Designing a minibinder for a helix-turn-helix domain from Flavonifractor plautii

The target domain: MADYPKQLRERITKFREQKGVSESRMSRELGQSKCYLQQISSGKTLPSMGAFFRICEYLETLPIEFFWDDGIDSIYMHELLGRVKSMTKEDADYLLMSAKYLSGRGYTSKNQI

The starting binder, 65 residues long: SREEKKAEIFGKATLEGFFEGLAKLRSKPGENFTDEDIDEFLDDMEEIAKEKYEEGMEELDEEEA

The two are predicted to dock like this:
């Protein structure tokens, strides 16, 4: 079972650190209070859906990168998804369908809800 | 707990927005993606995710009412 609140917070921190910006600087550049990112990373709040998409724009990530299945290295998937723009639509469709299948393996667990 | 249910709804809405947005992108004419196609995909994904999140939260509120 995915722990999306924890996963979301950890991946926000990961991408922020990769960008090389502090929590307070990122909060300010997003137009939020100085403690905004710290409250998210400490587990006190979740961003609203709209704020989440602004965070994705700031970090230059796709929203799906925060909820991608643990079974595949997110760096590999980020590289593959980044190449979609240079593919034909048919080829990109095969790539994305394969990624969905691999990340969602376990047919029985999907049917037991 | 309500926090766990909200986070589940949030994640599901984001994933649904992605796949429904992708389906719309796939249906567009042409062999290659344009910059405009990608911009529209990003906007569609967000709009759909917001709608799905609101729907899920309404259902949760009704269950807890």
């Amino acid at each position: 079972m995915a722990d999306y609140p924890k996963q979301l917070r950890e991946r926000i921190t990961k991408f922020r650190e990769q960008k090389g910006v502090s929590e307070s600087r990122m909060s300010r550049e997003l137009g939020q209070s100085k403690c905004y990112l710290q409250q998210i990373s400490s587990g006190k709040t979740l961003p609203s859906m709209g704020a989440f998409f602004r965070i994705c724009e700031y970090l230059e990530t796709l929203p799906i990168e925060f909820f991608w299945d643990d079974g595949i290295d997110s760096i590999y998937m980020h590289e593959l998804l980044g190449r979609v723009k240079s593919m034909t639509k048919e080829d990109a469709d095969y790539l994305l369908m394969s990624a969905k299948y691999l990340s969602g393996r376990g047919y029985t667990s999907k049917n037991q809800i | 707990s309500r926090e766990e249910k909200k986070a589940e709804i949030f994640g599901k809405a984001t994933l649904e927005g992605f796949f429904e947005g992708l389906a719309k992108l796939r249906s567009k004419p042409g062999e290659n993606f344009t910059d405009e196609d990608i911009d529209e995909f990003l906007d569609d994904m967000e709009e759909i995710a917001k709608e799905k999140y609101e729907e899920g939260m309404e259902e949760l509120d009704e269950e807890e009412a």

The site lay mostly on the target's helices and included aromatic residues (Tyr4, Phe52, Phe53, Phe67), aliphatic ones (Met49, Ile64, Leu96) and charged ones (Glu57, Lys89, Asp93). All structures and effects on binding here were computed predictions, and none was measured.

The first mutant carried Leu15→Met in the binder's first helix, which left predicted affinity about at baseline. Neither it nor the starting design could be placed reliably on the target, and the starting design remained the running best.

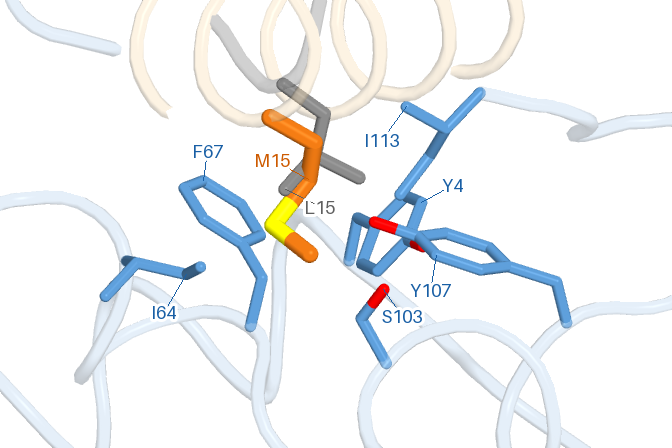
Leu15→Met near target Tyr4, Ile64 and Phe67, with the old side chain gray, the new one orange and target residues blue, as in all close-ups. Throughout, dashed lines are the polar contacts of just the one model drawn; the discussion ignores those that don't recur across predictions.

Leu15→Lys with Asn32→Lys made predicted binding stronger, and both were kept. The binder now had a defined pose. Lys15 lay against target Ile64 and Phe67 and hydrogen-bonded to Tyr4 and the Phe67 backbone, as lysine's greasy stem and polar tip allow. Lys32, in the loop, made no lasting contact, so Lys15 seemed the likelier cause, though it was not tested alone.

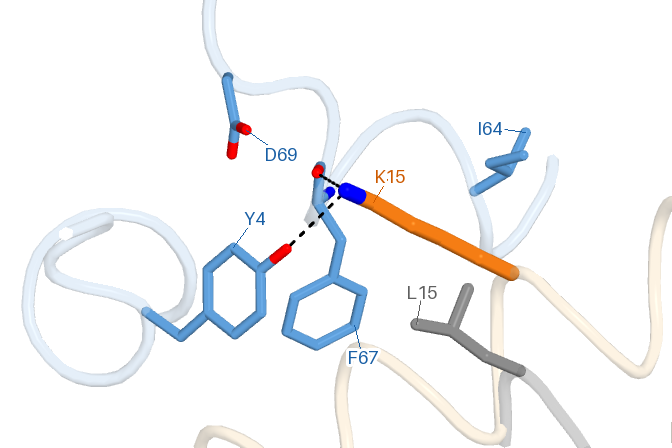
Leu15→Lys with target Tyr4, Ile64, Phe67 and Asp69.

Ala7→Met with Gly11→Leu brought a large loss in predicted affinity, and the pose became uncertain. In the first helix, Ala7 had rested on target Pro5 and Gly11 had grazed Tyr4 and Phe67. Either larger side chain may have crowded this close approach.

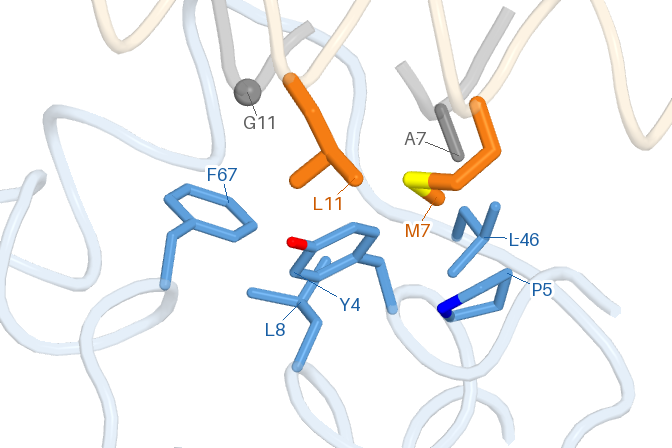
Ala7→Met and Gly11→Leu with target Tyr4, Pro5 and Phe67.

With Lys15→Phe and Leu22→Trp present, the modelled hold loosened greatly and no reliable pose remained. Phenylalanine could not supply lysine's hydrogen bonds, while tryptophan added bulk at a first-helix position that had no steady contact. Either could have been responsible.

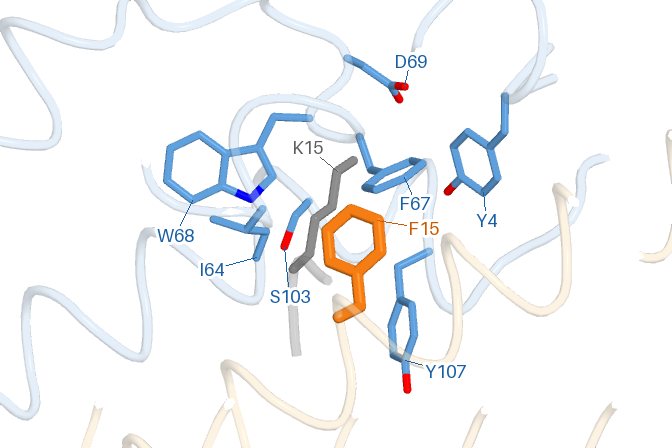
Lys15→Phe with target Tyr4, Ile64, Phe67 and Asp69.

Against the running best, Phe18→Leu sharply lowered predicted affinity. The first-helix ring had packed against target Ile64, and without it the binder had no dependable placement. Leucine is also hydrophobic, so the ring's size or shape probably mattered.

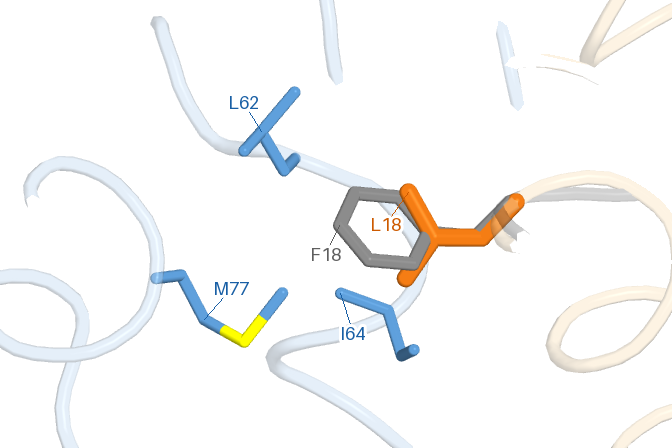
Phe18→Leu, laid onto the earlier design's pose, with target Leu62, Ile64 and Met77.

Gly11→Ala strengthened predicted binding and joined the running best. Where glycine had only brushed target Tyr4 and Phe67, alanine packed against both, although binder Lys15 lost its hydrogen bond to the Phe67 backbone. The methyl group plausibly filled a small gap, and alanine also favors helix formation.

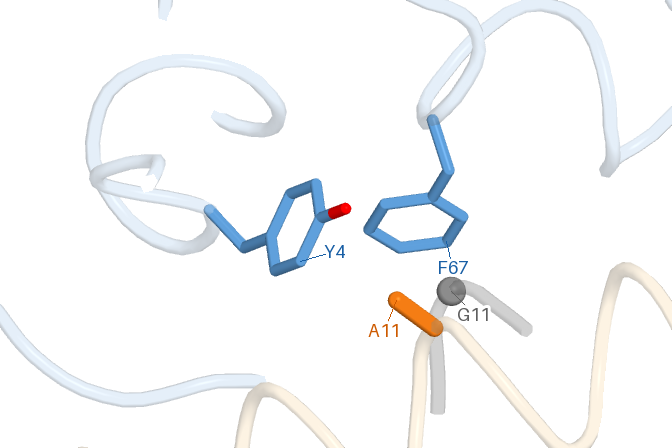
Gly11→Ala with target Tyr4 and Phe67.

The mutant combining Arg26→Ala, Gly30→Leu and Glu46→Asp showed a large predicted affinity loss and no settled pose. Arg26, in the first helix, had made a salt bridge with target Asp93 and touched Leu96. The loop's Gly30 had grazed target Lys89. Glu46, in the second helix, had packed on target Phe53 and paired with Arg54, despite lying near the like-charged Glu57. Losing the Arg26 salt bridge was one possible cause among several.

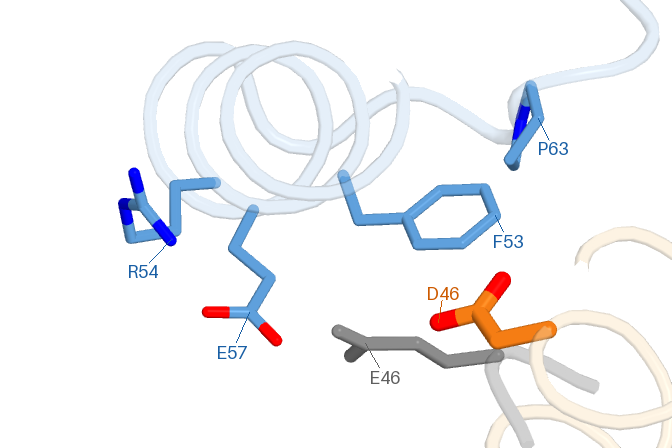
Glu46→Asp with target Phe53, Arg54 and Glu57.

Given Ala11→Thr, the predicted hold loosened. Threonine still met target Tyr4 and Phe67, but binder Lys15 no longer packed on Phe67. A branched, polar side chain probably fitted less well in a space that suited a methyl group.

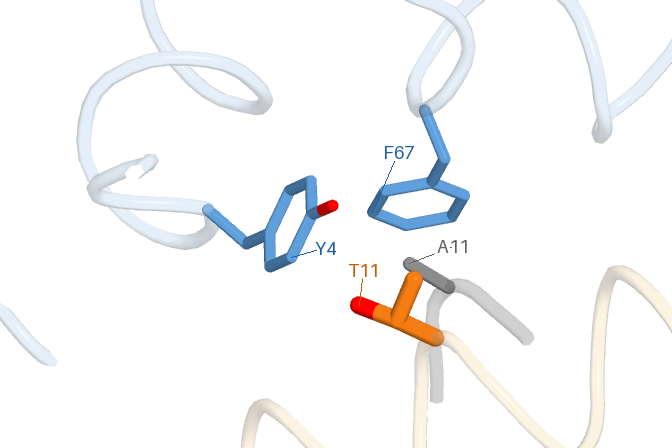
Ala11→Thr with target Tyr4 and Phe67.

Phe10→Tyr with Glu46→Leu put predicted affinity far below that of the running best, leaving the pose unresolved. Phe10, in the first helix, had sat among target Leu46, Ser48, Met49, Phe52 and Phe67. Burying a hydroxyl there may have been costly, but so may removing the binder's salt bridge to target Arg54.

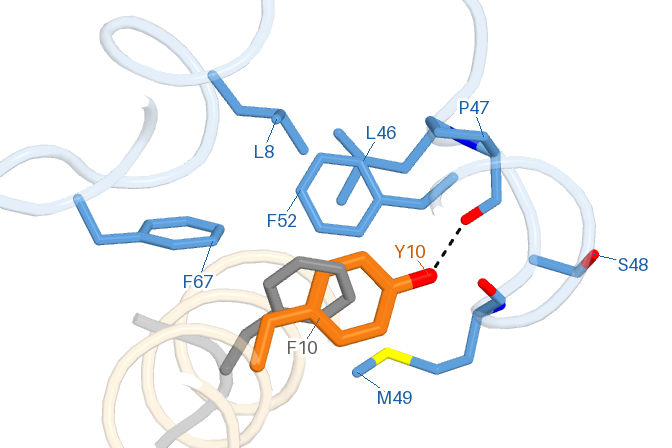
Phe10→Tyr with target Leu46, Ser48, Met49, Phe52 and Phe67.

Glu8→His with Phe10→Met made modelled binding stronger, and both were carried forward. Position 8, in the first helix, moved from target Met1 to Tyr4. Met10 kept only target Met49 and Phe52, yet binder Ala7 now reached Tyr4, and binder Glu3 gained packing on Leu46 and a salt bridge to Arg9. Flexible methionine may have let the helix seat better, though histidine could equally have helped.

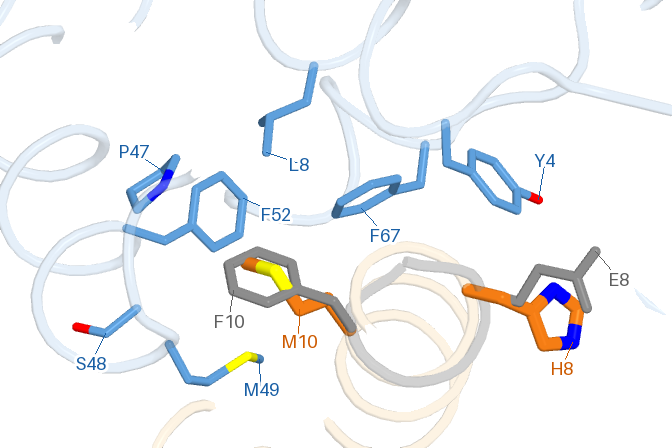
Phe10→Met and Glu8→His with target Tyr4, Met49, Phe52 and Phe67.

Met10→Phe, Thr14→Val and Lys15→Leu together gave a large predicted loss. The pose shifted as Phe10 regained its former neighbors. In the same helix, Val14 gave up target Ile64 for Met49 and Phe52, while Leu15 kept only Ile64 and lost the hydrogen bond to Tyr4. Binder Glu3 also lost target Arg9 and Leu46. The added hydrophobic packing apparently did not repay these losses.

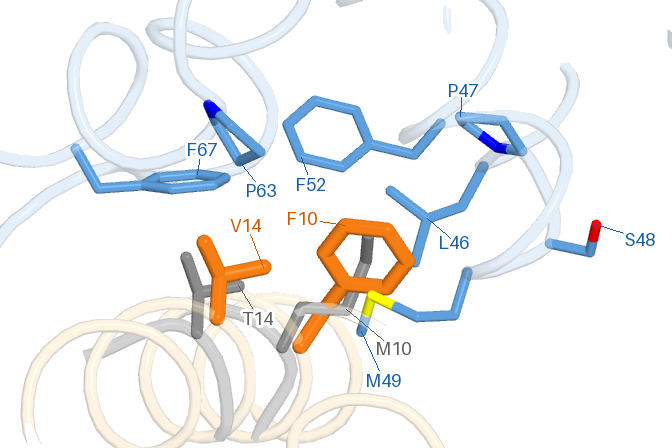
Met10→Phe and Thr14→Val, with the old binder laid onto the new pose, near target Met49, Phe52, Pro63 and Phe67.

With Thr14→Val and Phe33→Tyr in place, the predicted hold stayed about the same, and neither was adopted. The pose shifted, but valine, similar in shape to threonine, touched the same target Pro63, Ile64 and Phe67. In the loop, Phe33 had rested on target Lys89 and Ala92, whereas Tyr33 found no steady partner.

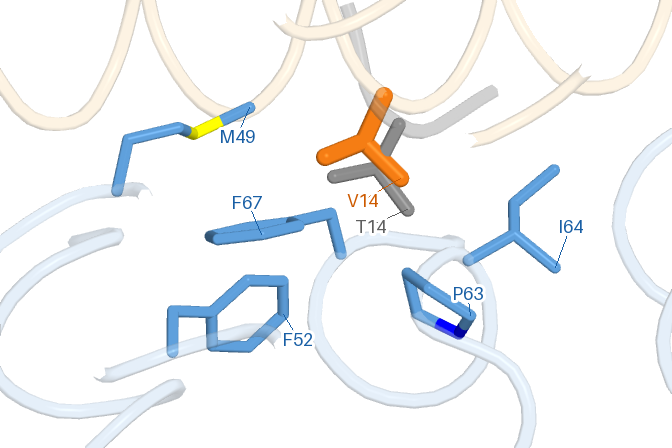
Thr14→Val with target Pro63, Ile64 and Phe67.

Relative to the running best, Met10→Gly greatly lowered predicted affinity. Packing on target Met49 and Phe52 gave way to glancing contact with Met49 and Phe67. Glycine probably left a cavity and weakened the helix, and new contacts farther along the binder did not compensate.

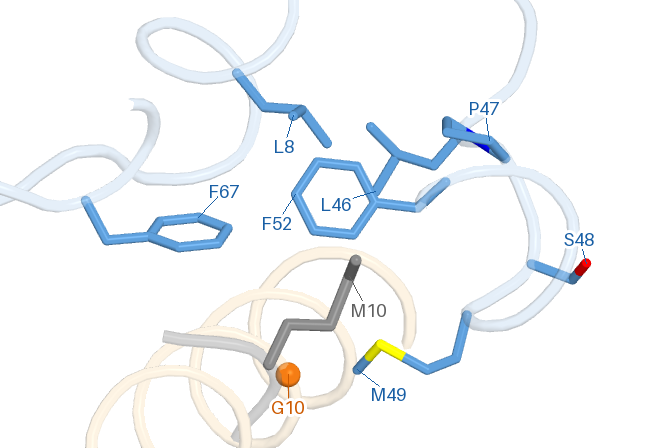
Met10→Gly with target Met49, Phe52 and Phe67.

Glu46→Ala with Tyr53→Arg made predicted binding much weaker, with no trustworthy pose. In the second helix, Glu46 had lain on target Phe53 and Tyr53 on target Met49. Uncovering this hydrophobic patch or bringing a charge to it may have outweighed any relief of repulsion from target Glu57.

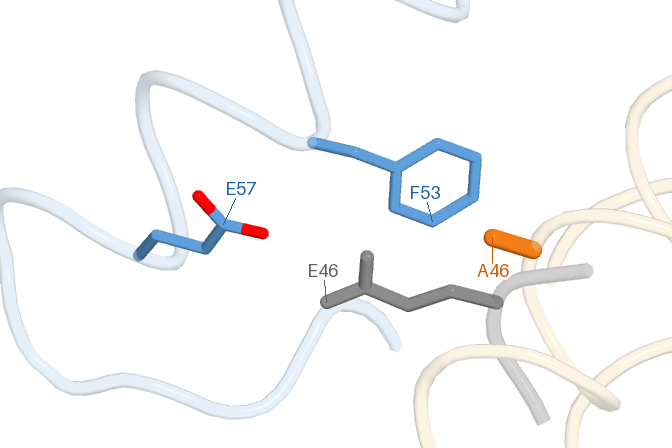
Glu46→Ala with target Phe53 and Glu57.

Glu31→Thr, Phe33→Tyr and Lys50→Met produced a predicted affinity gain and became the running best. Thr31 preserved the loop's backbone hydrogen bond to target Lys89. Tyr33 now added target Val84 and Asp93 to the contacts phenylalanine had made, hydrogen-bonding to Asp93. In the second helix, Met50 covered target Met49 as well as the Phe53 that lysine had touched. No change could be credited alone, and since Tyr33 had found no partner earlier, its fit seemed to depend on context.

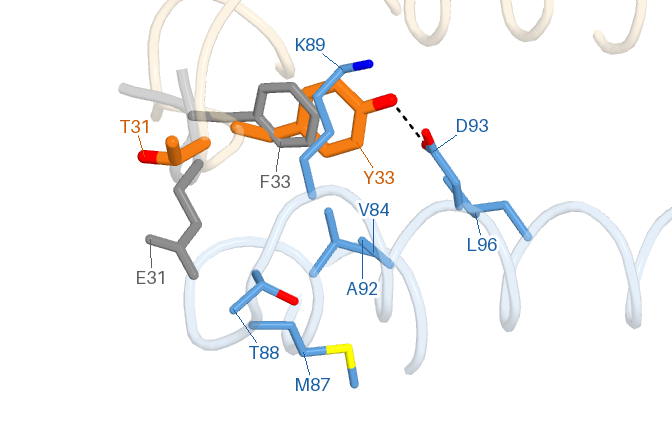
Phe33→Tyr and Glu31→Thr with target Val84, Lys89, Ala92 and Asp93.

Once Met50→Arg was introduced, the predicted hold loosened. Arginine kept target Phe53 but lost Met49, and binder Glu3 and His8 each lost a distant contact. Together with the earlier lysine, this suggested that the patch preferred an uncharged, hydrophobic side chain.

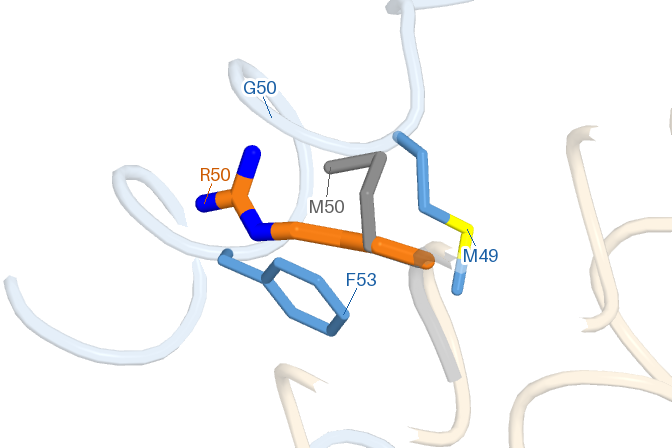
Met50→Arg with target Met49, Gly50 and Phe53.

The best design overall carried Glu8→His, Phe10→Met, Gly11→Ala, Leu15→Lys, Glu31→Thr, Asn32→Lys, Phe33→Tyr and Lys50→Met. It had a confidently modelled interface and far better predicted binding than the start.

Its sequence: SREEKKAHIMAKATKEGFFEGLAKLRSKPGTKYTDEDIDEFLDDMEEIAMEKYEEGMEELDEEEA

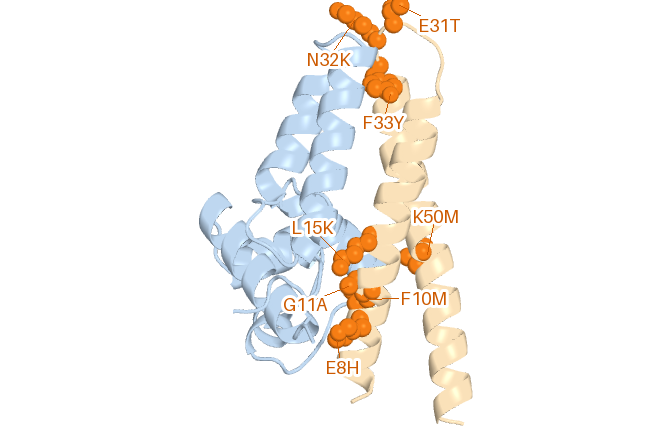
The whole final complex, with the target pale blue, the binder pale orange and side chains that differ from the start as orange spheres.

For this target, the predictions favor a closely fitted first helix: methionine at binder position 10 against target Met49 and Phe52, alanine at 11 against Tyr4 and Phe67, threonine or probably valine at 14 against Pro63, and phenylalanine at 18 against Ile64 and Met77. At 15 they favor lysine, which in the final model combined packing with a hydrogen bond to target Tyr4 and a salt bridge to Asp69. The second helix does best with methionine at 50 over target Met49 and Phe53. On evidence from combined changes only, the predictions also favor keeping binder Ala7, Glu46 and Tyr53, with Arg26 and Tyr33 engaging target Asp93. They argue against glycine at 10, side chains larger than alanine at 11, leucine at 18 and positive charge at 50, and less certainly against giving up the polar tip at 15.